Reading a nanobody interface on a HEPN domain, variant by variant

The target is a HEPN domain-containing protein from Alphaproteobacteria. The nanobody covers a helical surface and the loop beside it, where a greasy patch rich in leucine lies next to a charged stretch with both acidic and basic side chains. A binder here has to satisfy both characters at once.

Everything below is computed: the structures are models, and a predicted interface score, not a laboratory assay, decided each outcome. Whether any of these designs really binds is unknown.

Target sequence: MTPQAEASLVRARRDIDEARLIASLGLHGQAARSAYYAAFHAAEALIVERTGRIAKTHRGVHATFSRVTMDGDPGDRELWRTLPDAYRYKELADYSIDPDAIVRDTAAATLIDDATRFVARVAEMLAPPPSEA

Starting nanobody: EVQLAESGGGLVEPGGSLRLSCAASGRTFSDYAMGWGRQAPGKQRELVATITSIGNIFYVDSVKGRFTISRDNAKNTVYLQMNSLKPEDTAVYYCNAARLLPSGEVEISWGQGTQVTVSS

Backbone model:
Amino acid sequence: MTPQAEASLVRARRDIDEARLIASLGLHGQAARSAYYAAFHAAEALIVERTGRIAKTHRGVHATFSRVTMDGDPGDRELWRTLPDAYRYKELADYSIDPDAIVRDTAAATLIDDATRFVARVAEMLAPPPSEA
Amino acid sequence: EVQLAESGGGLVEPGGSLRLSCAASGRTFSDYAMGWGRQAPGKQRELVATITSIGNIFYVDSVKGRFTISRDNAKNTVYLQMNSLKPEDTAVYYCNAARLLPSGEVEISWGQGTQVTVSS
């Protein structure tokens, strides 16, 4: 795993921890935004590892991630929907005057769980194969 | 456990400013997200602001642009600078310290509070 991919995964894990912490404090909209960025940075990690390039926009990350995962395990397809689904909550949070009054606690919790699995799956894909015991 | 002691509350006119301080002891301060909540009489305690252990800052909408949270890890202290105070800001202000446990649960400790009163 390249240093750039590793840095993106470190950031992704940090965003998950932040999302859980601020959700427990009642900041559900801001938690949903943090959960999106966790998935976003995990997607960046996979992109940079597979292509050597860094996309500059949210749309670019989404499109490139879709391309680099297209021929992968079909069992991951539903999990990969986390990225565009979470983006909708990030947009809702960015456009709202009070995102924590609009985003429900159950939606934030679901998004945080989905982003956690997303990050874990990307980390698994980027990990070296287990060595022989 | 972390122990928290607030100070800096008082009486101030609308439009005025106050700076709250919260000193922490008992555990490594740098591991905690530090924050402030407030409780007006007859109302539920509400979050005001949080600054995480890595320095990310979150505010509730009602205080954005008027309140600033900061931390000094060398002094184990978190601050809340409150500007453009309104009568609606009248409350007991509580410091908190929060961290994510390995179990996935969040541990939260609260101080005893300091009174802020905004009146003409």

In the starting model, the nanobody's Phe58, in CDR2, covered the target's Glu18, Ile22, Leu27 and Gln30. Nearby, Asn56 hydrogen-bonded to Glu18, and the backbone of Tyr59 to Gln30. Thr50 and the framework residue Leu47 packed on Leu25, Leu47 also reaching Leu27. Ala33 in CDR1 sat on Leu21. From CDR3, Leu100 lay on Asp17 and Arg20, Val106 on Ser24 and Ile108 on Leu25. The framework's Asp61 sat close to the target's Asp98, a pairing of like charges. Each variant below was built on the current lead, the best design up to that point.

1. The first variant carried three CDR3 substitutions, L100M/V106G/I108L. Together they were expected to weaken binding, by a large margin, so the starting design remained the current lead. Leu100, Val106 and Ile108 had all touched the target, but the model found no placement for the variant that it could trust. Glycine removes the side chain that Val106 laid on Ser24, which may have hurt, though the trio cannot be separated.

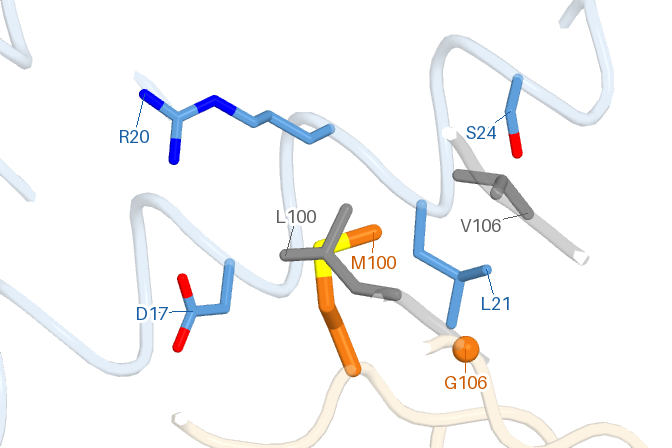
Close-up of L100M and V106G near the target's Asp17, Arg20, Leu21 and Ser24, with the old side chains in gray, the new ones in orange and the target's residues in blue. Each close-up shows one of several predicted models, with close polar atoms joined by dashes; only those that persist from model to model count as bonds in the text.

2. The next variant combined I54F and Y59N in CDR2 with R99F in CDR3. For this binder, the set was predicted to help binding, and all three substitutions were carried into the new lead. Ile54 had made no steady contact; Phe54 packed on the target's Arg14, Asp17 and Glu18. Asn59 kept only a faint touch on Gln30 in place of the backbone hydrogen bond, and residue 99 grazed Leu21 before and after. Elsewhere, the binder's Thr52 gained a hydrogen bond to Glu18, and Asp61 no longer crowded Asp98. The larger aromatic surface at 54 is a likely contributor, but the three were never separated.

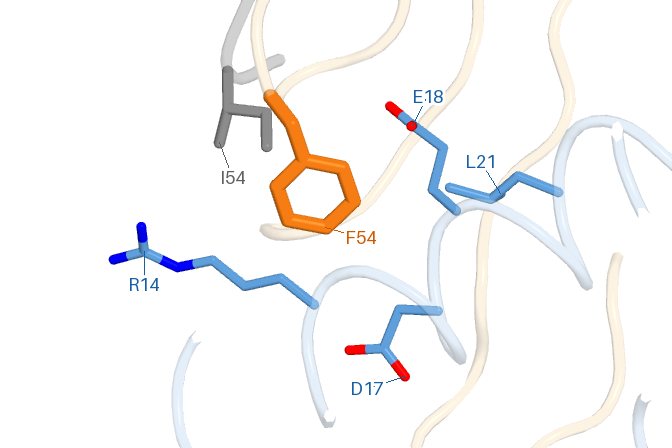
Close-up of I54F with the target's Arg14, Asp17, Glu18 and Leu21.

3. This variant placed D31N and A33Q in CDR1 and A98G in CDR3. What the three did, basically, was reduce predicted binding, and severely; the lead did not change. In the lead, Asp31 sat near the target's Asp17, like charge facing like, while Ala33 lightly touched Leu21 and Leu25 and Ala98 packed on Leu25. No trustworthy pose came back. Removing the charge at 31 should have eased repulsion, so the polar bulk of Gln33 beside leucines is one suspect, and the lost methyl group at 98 another.

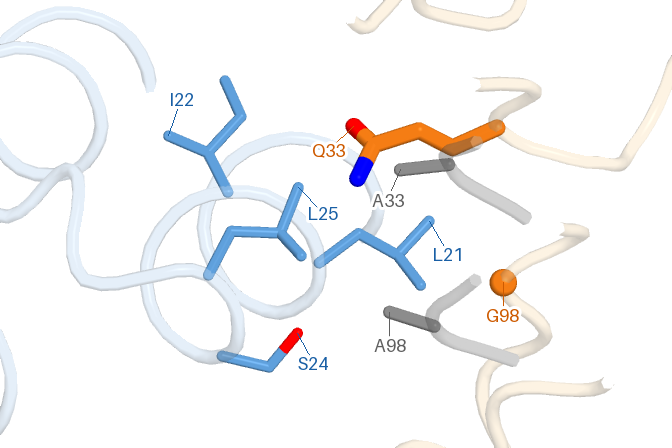
Close-up of A33Q and A98G beside the target's Leu21, Ile22, Ser24 and Leu25.

4. Next came three modest changes in size: T50S and F58L in CDR2, and V106I in CDR3. Predicted affinity for the target after T50S/F58L/V106I: greatly reduced, leaving the lead in place. Thr50 had packed on Leu25, Phe58 on Glu18, Ile22, Leu27 and Gln30, and Val106 on Arg20, Leu21 and Ser24. The variant had no dependable pose. Leucine is greasy like phenylalanine but lacks its flat ring, which may matter at 58; this trio alone cannot show it.

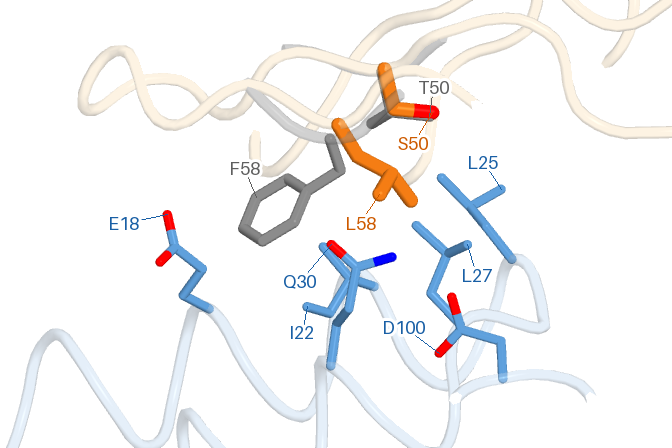
Close-up of F58L and T50S, laid onto the earlier design's pose, with the target's Glu18, Ile22, Leu25, Leu27 and Gln30 among the residues drawn.

5. One substitution in each CDR made up the next variant, D31E/N56Y/I108E. It was expected to weaken binding considerably, and the lead stood. Asp31 lay near the target's Asp17, Asn56 hydrogen-bonded to and packed on Glu18, and Ile108 packed on Ser24. The model was left without a convincing placement. D31E keeps the negative charge facing Asp17, so it offers no relief there, while N56Y replaces a compact polar group with a much larger one. The blame cannot be divided among them.

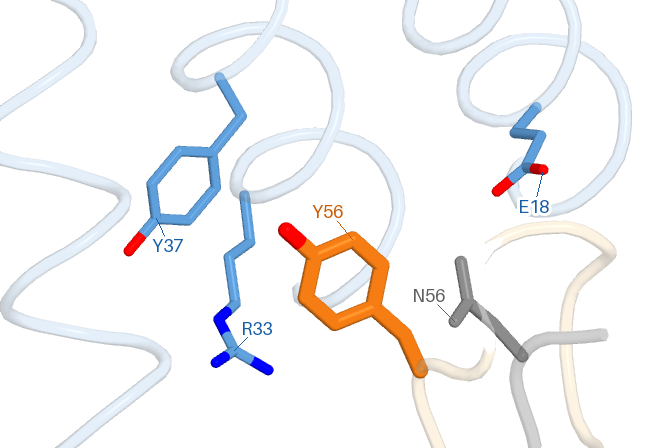
Close-up of N56Y with the target's Glu18, Arg33 and Tyr37.

6. A single CDR2 substitution followed, F58I. For this binder, it was predicted to hinder binding badly, so Phe58 stayed in the lead. That phenylalanine spanned Glu18, Ile22, Leu27 and Gln30 on the target, and with isoleucine the model lost confidence in the whole pose. With nothing else altered, the effect belongs to this position. Isoleucine is still hydrophobic, so the loss probably reflects the missing aromatic ring.

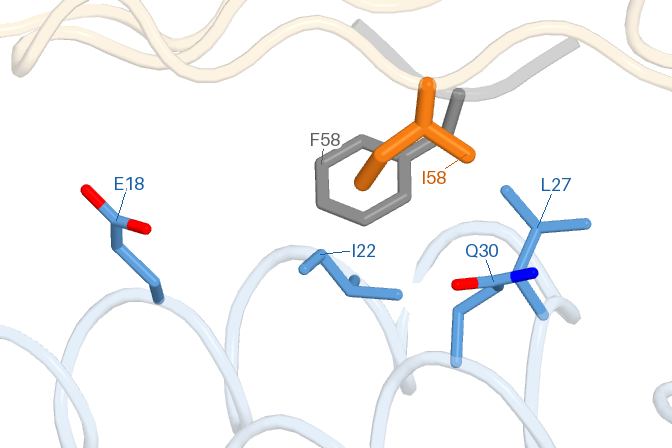
Close-up of F58I with the target's Glu18, Ile22, Leu27 and Gln30.

7. The next variant took T52M in CDR2 with N96V and G104L in CDR3. What this set did, basically, was leave predicted binding about as it was, and the lead was kept. Met52 gave up Thr52's hydrogen bond to Glu18 but still packed there and reached Leu21. Val96 touched Leu25 as lightly as Asn96 had, and Leu104 packed on Arg20, which Gly104 had only brushed. Against that, Phe54 lost its packing on Asp17 and Glu18, and Asn56 its packing on Glu18. The gains and losses may simply have offset each other.

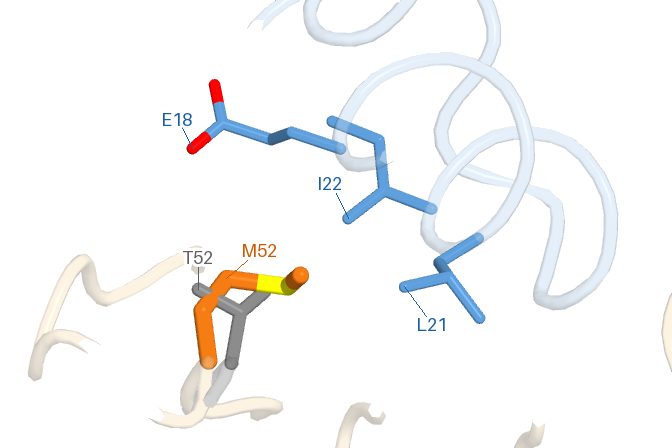
Close-up of T52M with the target's Glu18, Leu21 and Ile22.

8. N56H and F58N in CDR2 were then joined by I108Y in CDR3. Predicted affinity for the target after N56H/F58N/I108Y: sharply reduced, with no change of lead. Asn56 had bonded to Glu18, Phe58 had covered its four target residues, and Ile108 had packed on Ser24. None of this survived in a pose worth trusting. Asparagine at 58 is small and polar, a poor match for Ile22 and Leu27, which probably contributed, although the other two changes may have as well.

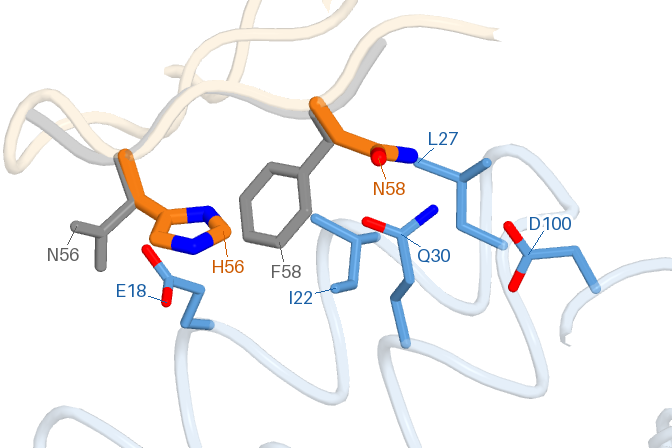
Close-up of F58N and N56H, laid onto the earlier design's pose, with the target's Glu18, Ile22, Leu27 and Gln30 among the residues drawn.

9. Two CDR2 substitutions, F54K and F58Y, were paired with I108E in CDR3. The combination was expected to weaken binding by a wide margin, and the lead held. Phe54 had packed on Arg14, Asp17 and Glu18, Phe58 on its usual four residues, and Ile108 on Ser24. Again the model settled on no reliable arrangement. Tyrosine keeps the ring at 58 but adds a polar hydroxyl, while F54K trades a ring for a charged chain; which of the three did the damage is unresolved here.

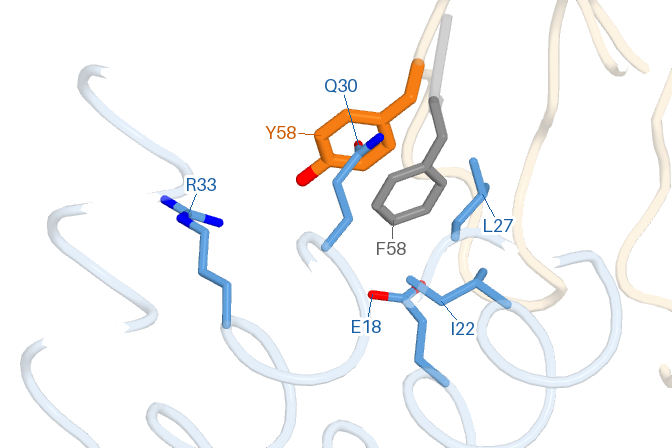
Close-up of F58Y, laid onto the earlier design's pose, with the target's Glu18, Ile22, Leu27, Gln30 and Arg33.

10. D31K, in CDR1, was tried alone. For this binder, it was predicted to help binding, and Lys31 was carried into the new lead. Asp31 had faced the target's Asp17 with the same negative charge. Lys31 packed on Asp17 and formed a salt bridge with it, and the binder's Asn96 also began to pack on Leu25. Because this was the only substitution, the gain can be credited to it, most likely through turning repulsion into attraction.

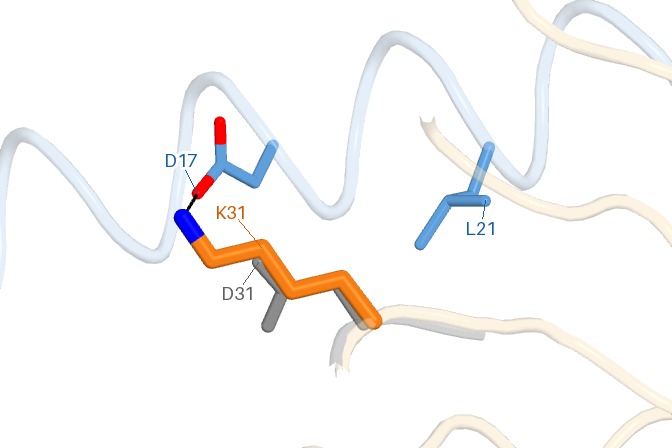
Close-up of D31K with the target's Asp17 and Leu21.

11. Position 58 in CDR2 was changed alone once more, this time with F58R. What it did, basically, was reduce predicted binding, so the lead kept its phenylalanine. Arg58 made a salt bridge with Glu18, hydrogen-bonded to Gln30 and still packed on Ile22, but contact with Leu27 was gone. Leu47 also let go of Gly26, and Asn96 of Leu25. The new polar contacts apparently did not repay the lost greasy cover.

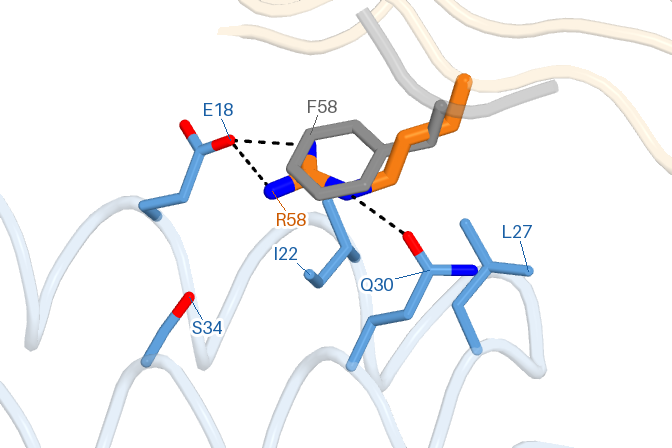
Close-up of F58R with the target's Glu18, Ile22, Leu27, Gln30 and Ser34.

12. This variant put the old aspartate back with K31D and added F54Y in CDR2 and L100E in CDR3. Predicted affinity for the target after K31D/F54Y/L100E: heavily reduced, and the lead was retained. The nanobody shifted to a different pose. Asp31 and Tyr54 had no steady contact, so the salt bridge to Asp17 and the packing on Arg14, Asp17 and Glu18 both vanished. Leu100 had lain on Asp17 and Leu21; Glu100 packed on Leu27 instead. A negative charge at 31 or 100 suits the neighborhood of Asp17 poorly, a plausible but unseparated cause.

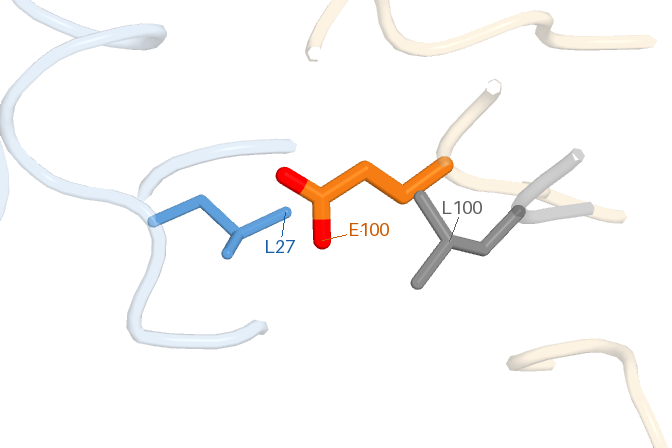
Close-up of L100E near the target's Leu27, with the old binder laid onto the new pose.

13. L100W, in CDR3, was tested by itself. It was expected to weaken binding strongly, and Leu100 stayed in the lead. Yet Trp100 kept the contacts with Asp17 and Leu21 and added Arg20. Elsewhere, the backbone of Asn59 bonded to Gln30, and Val106 reached Leu21. These contacts do not explain the fall. Tryptophan is far bulkier than leucine, and that may carry a cost the contacts do not reveal.

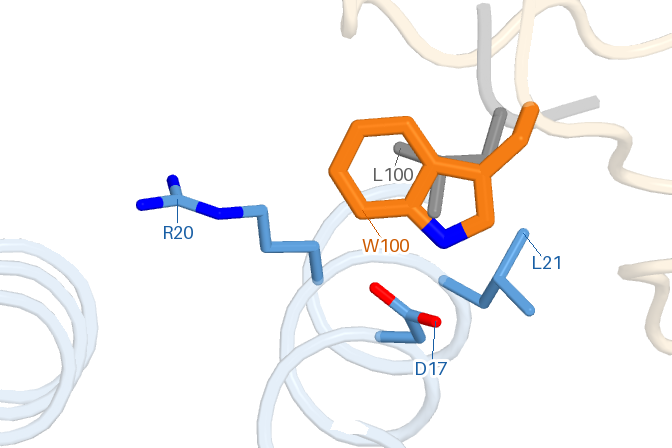
Close-up of L100W with the target's Asp17, Arg20 and Leu21.

14. F54K, in CDR2, now stood alone. For this binder, it was predicted to hinder binding severely, and the lead was unchanged. Phe54 had packed on Arg14, Asp17 and Glu18; Lys54 made no steady contact, and the nanobody adopted a different pose. Lysine could in principle attract the two acids, but Arg14 shares its positive charge, and the broad ring is lost. Here the loss can be assigned to position 54.

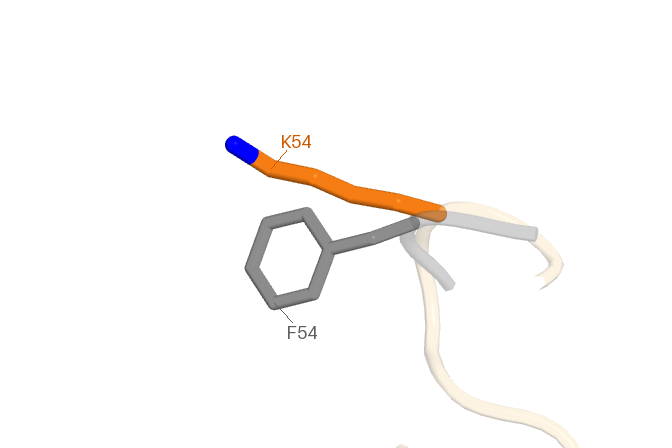
Close-up of F54K, with the old binder laid onto the new pose and no target residue near enough to be drawn.

15. F54L and N56G in CDR2 were combined with V106Y in CDR3. What the trio did, basically, was cut predicted binding drastically, and the lead remained. Phe54's packing on Arg14, Asp17 and Glu18, Asn56's hydrogen bond to Glu18, and Val106's packing on Arg20 and Ser24 were all at stake, and the model offered no firm pose. Glycine has no side chain to replace what Asn56 supplied, one probable weakness among three changes.

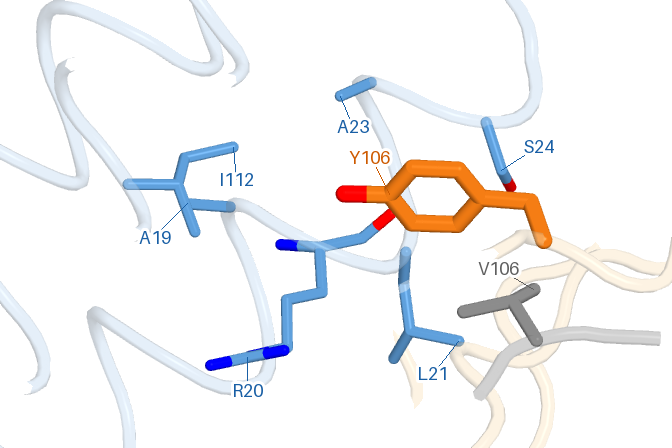
Close-up of V106Y, laid onto the earlier design's pose, with the target's Arg20, Leu21 and Ser24 among the residues drawn.

16. The next variant joined K31D in CDR1, F54P in CDR2 and F99R in CDR3. Predicted affinity for the target after K31D/F54P/F99R: reduced, so none of the three was adopted. Asp31 and Pro54 had no steady contact, and Thr52 lost its hydrogen bond to Glu18. Arg99 grazed Leu21 just as Phe99 had. Thr50 packed on Leu25, Val106 on Leu21, and Asn59's backbone bonded to Gln30, but these gains did not make up the difference. Losing the salt bridge to Asp17 is a reasonable part of the explanation.

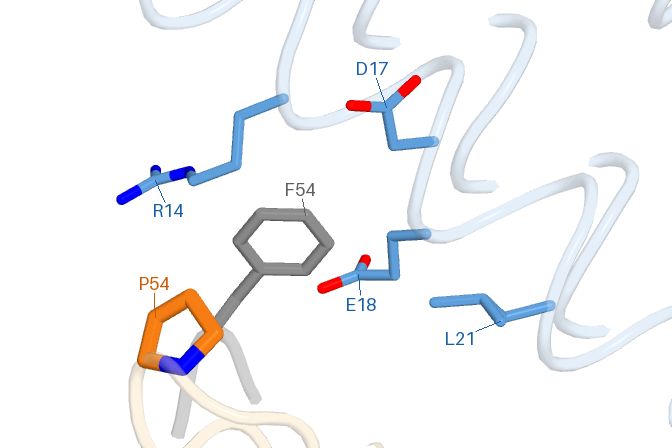
Close-up of F54P with the target's Arg14, Asp17, Glu18 and Leu21.

The best design overall was therefore the lead carrying D31K/I54F/Y59N/R99F, predicted to be far better than the start, with moderate confidence in its interface.

Final nanobody: EVQLAESGGGLVEPGGSLRLSCAASGRTFSKYAMGWGRQAPGKQRELVATITSFGNIFNVDSVKGRFTISRDNAKNTVYLQMNSLKPEDTAVYYCNAAFLLPSGEVEISWGQGTQVTVSS

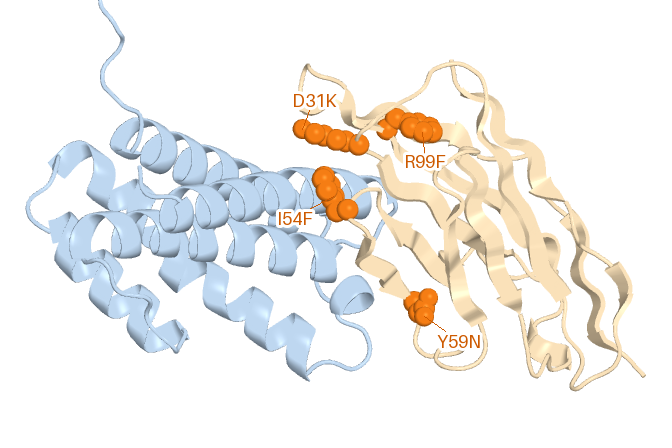
The whole final complex, with the target in pale blue, the binder in pale orange and the side chains that differ from the start shown as orange spheres.

What does this target want from a binder? The predictions favor phenylalanine at 58 above all: isoleucine and arginine each failed there alone, and leucine, asparagine and tyrosine failed in company. They also favor phenylalanine at 54, over the charged region around Arg14, Asp17 and Glu18. Lysine lost there by itself, while tyrosine, leucine and proline lost only in combinations.

Opposite Asp17, position 31 calls for a positive charge, and an acid is best avoided. Position 100 favors leucine; tryptophan failed alone, despite its contacts. Asn56 looks worth keeping for its bond to Glu18, as do the small or greasy residues Ala33, Ala98, Val106 and Ile108 near the leucine patch, though the evidence for these comes only from grouped changes. Thr52 seems more forgiving, since methionine sat there in a variant that came out even. The value of Asn59 and Phe99 remains open, because they arrived together with Phe54.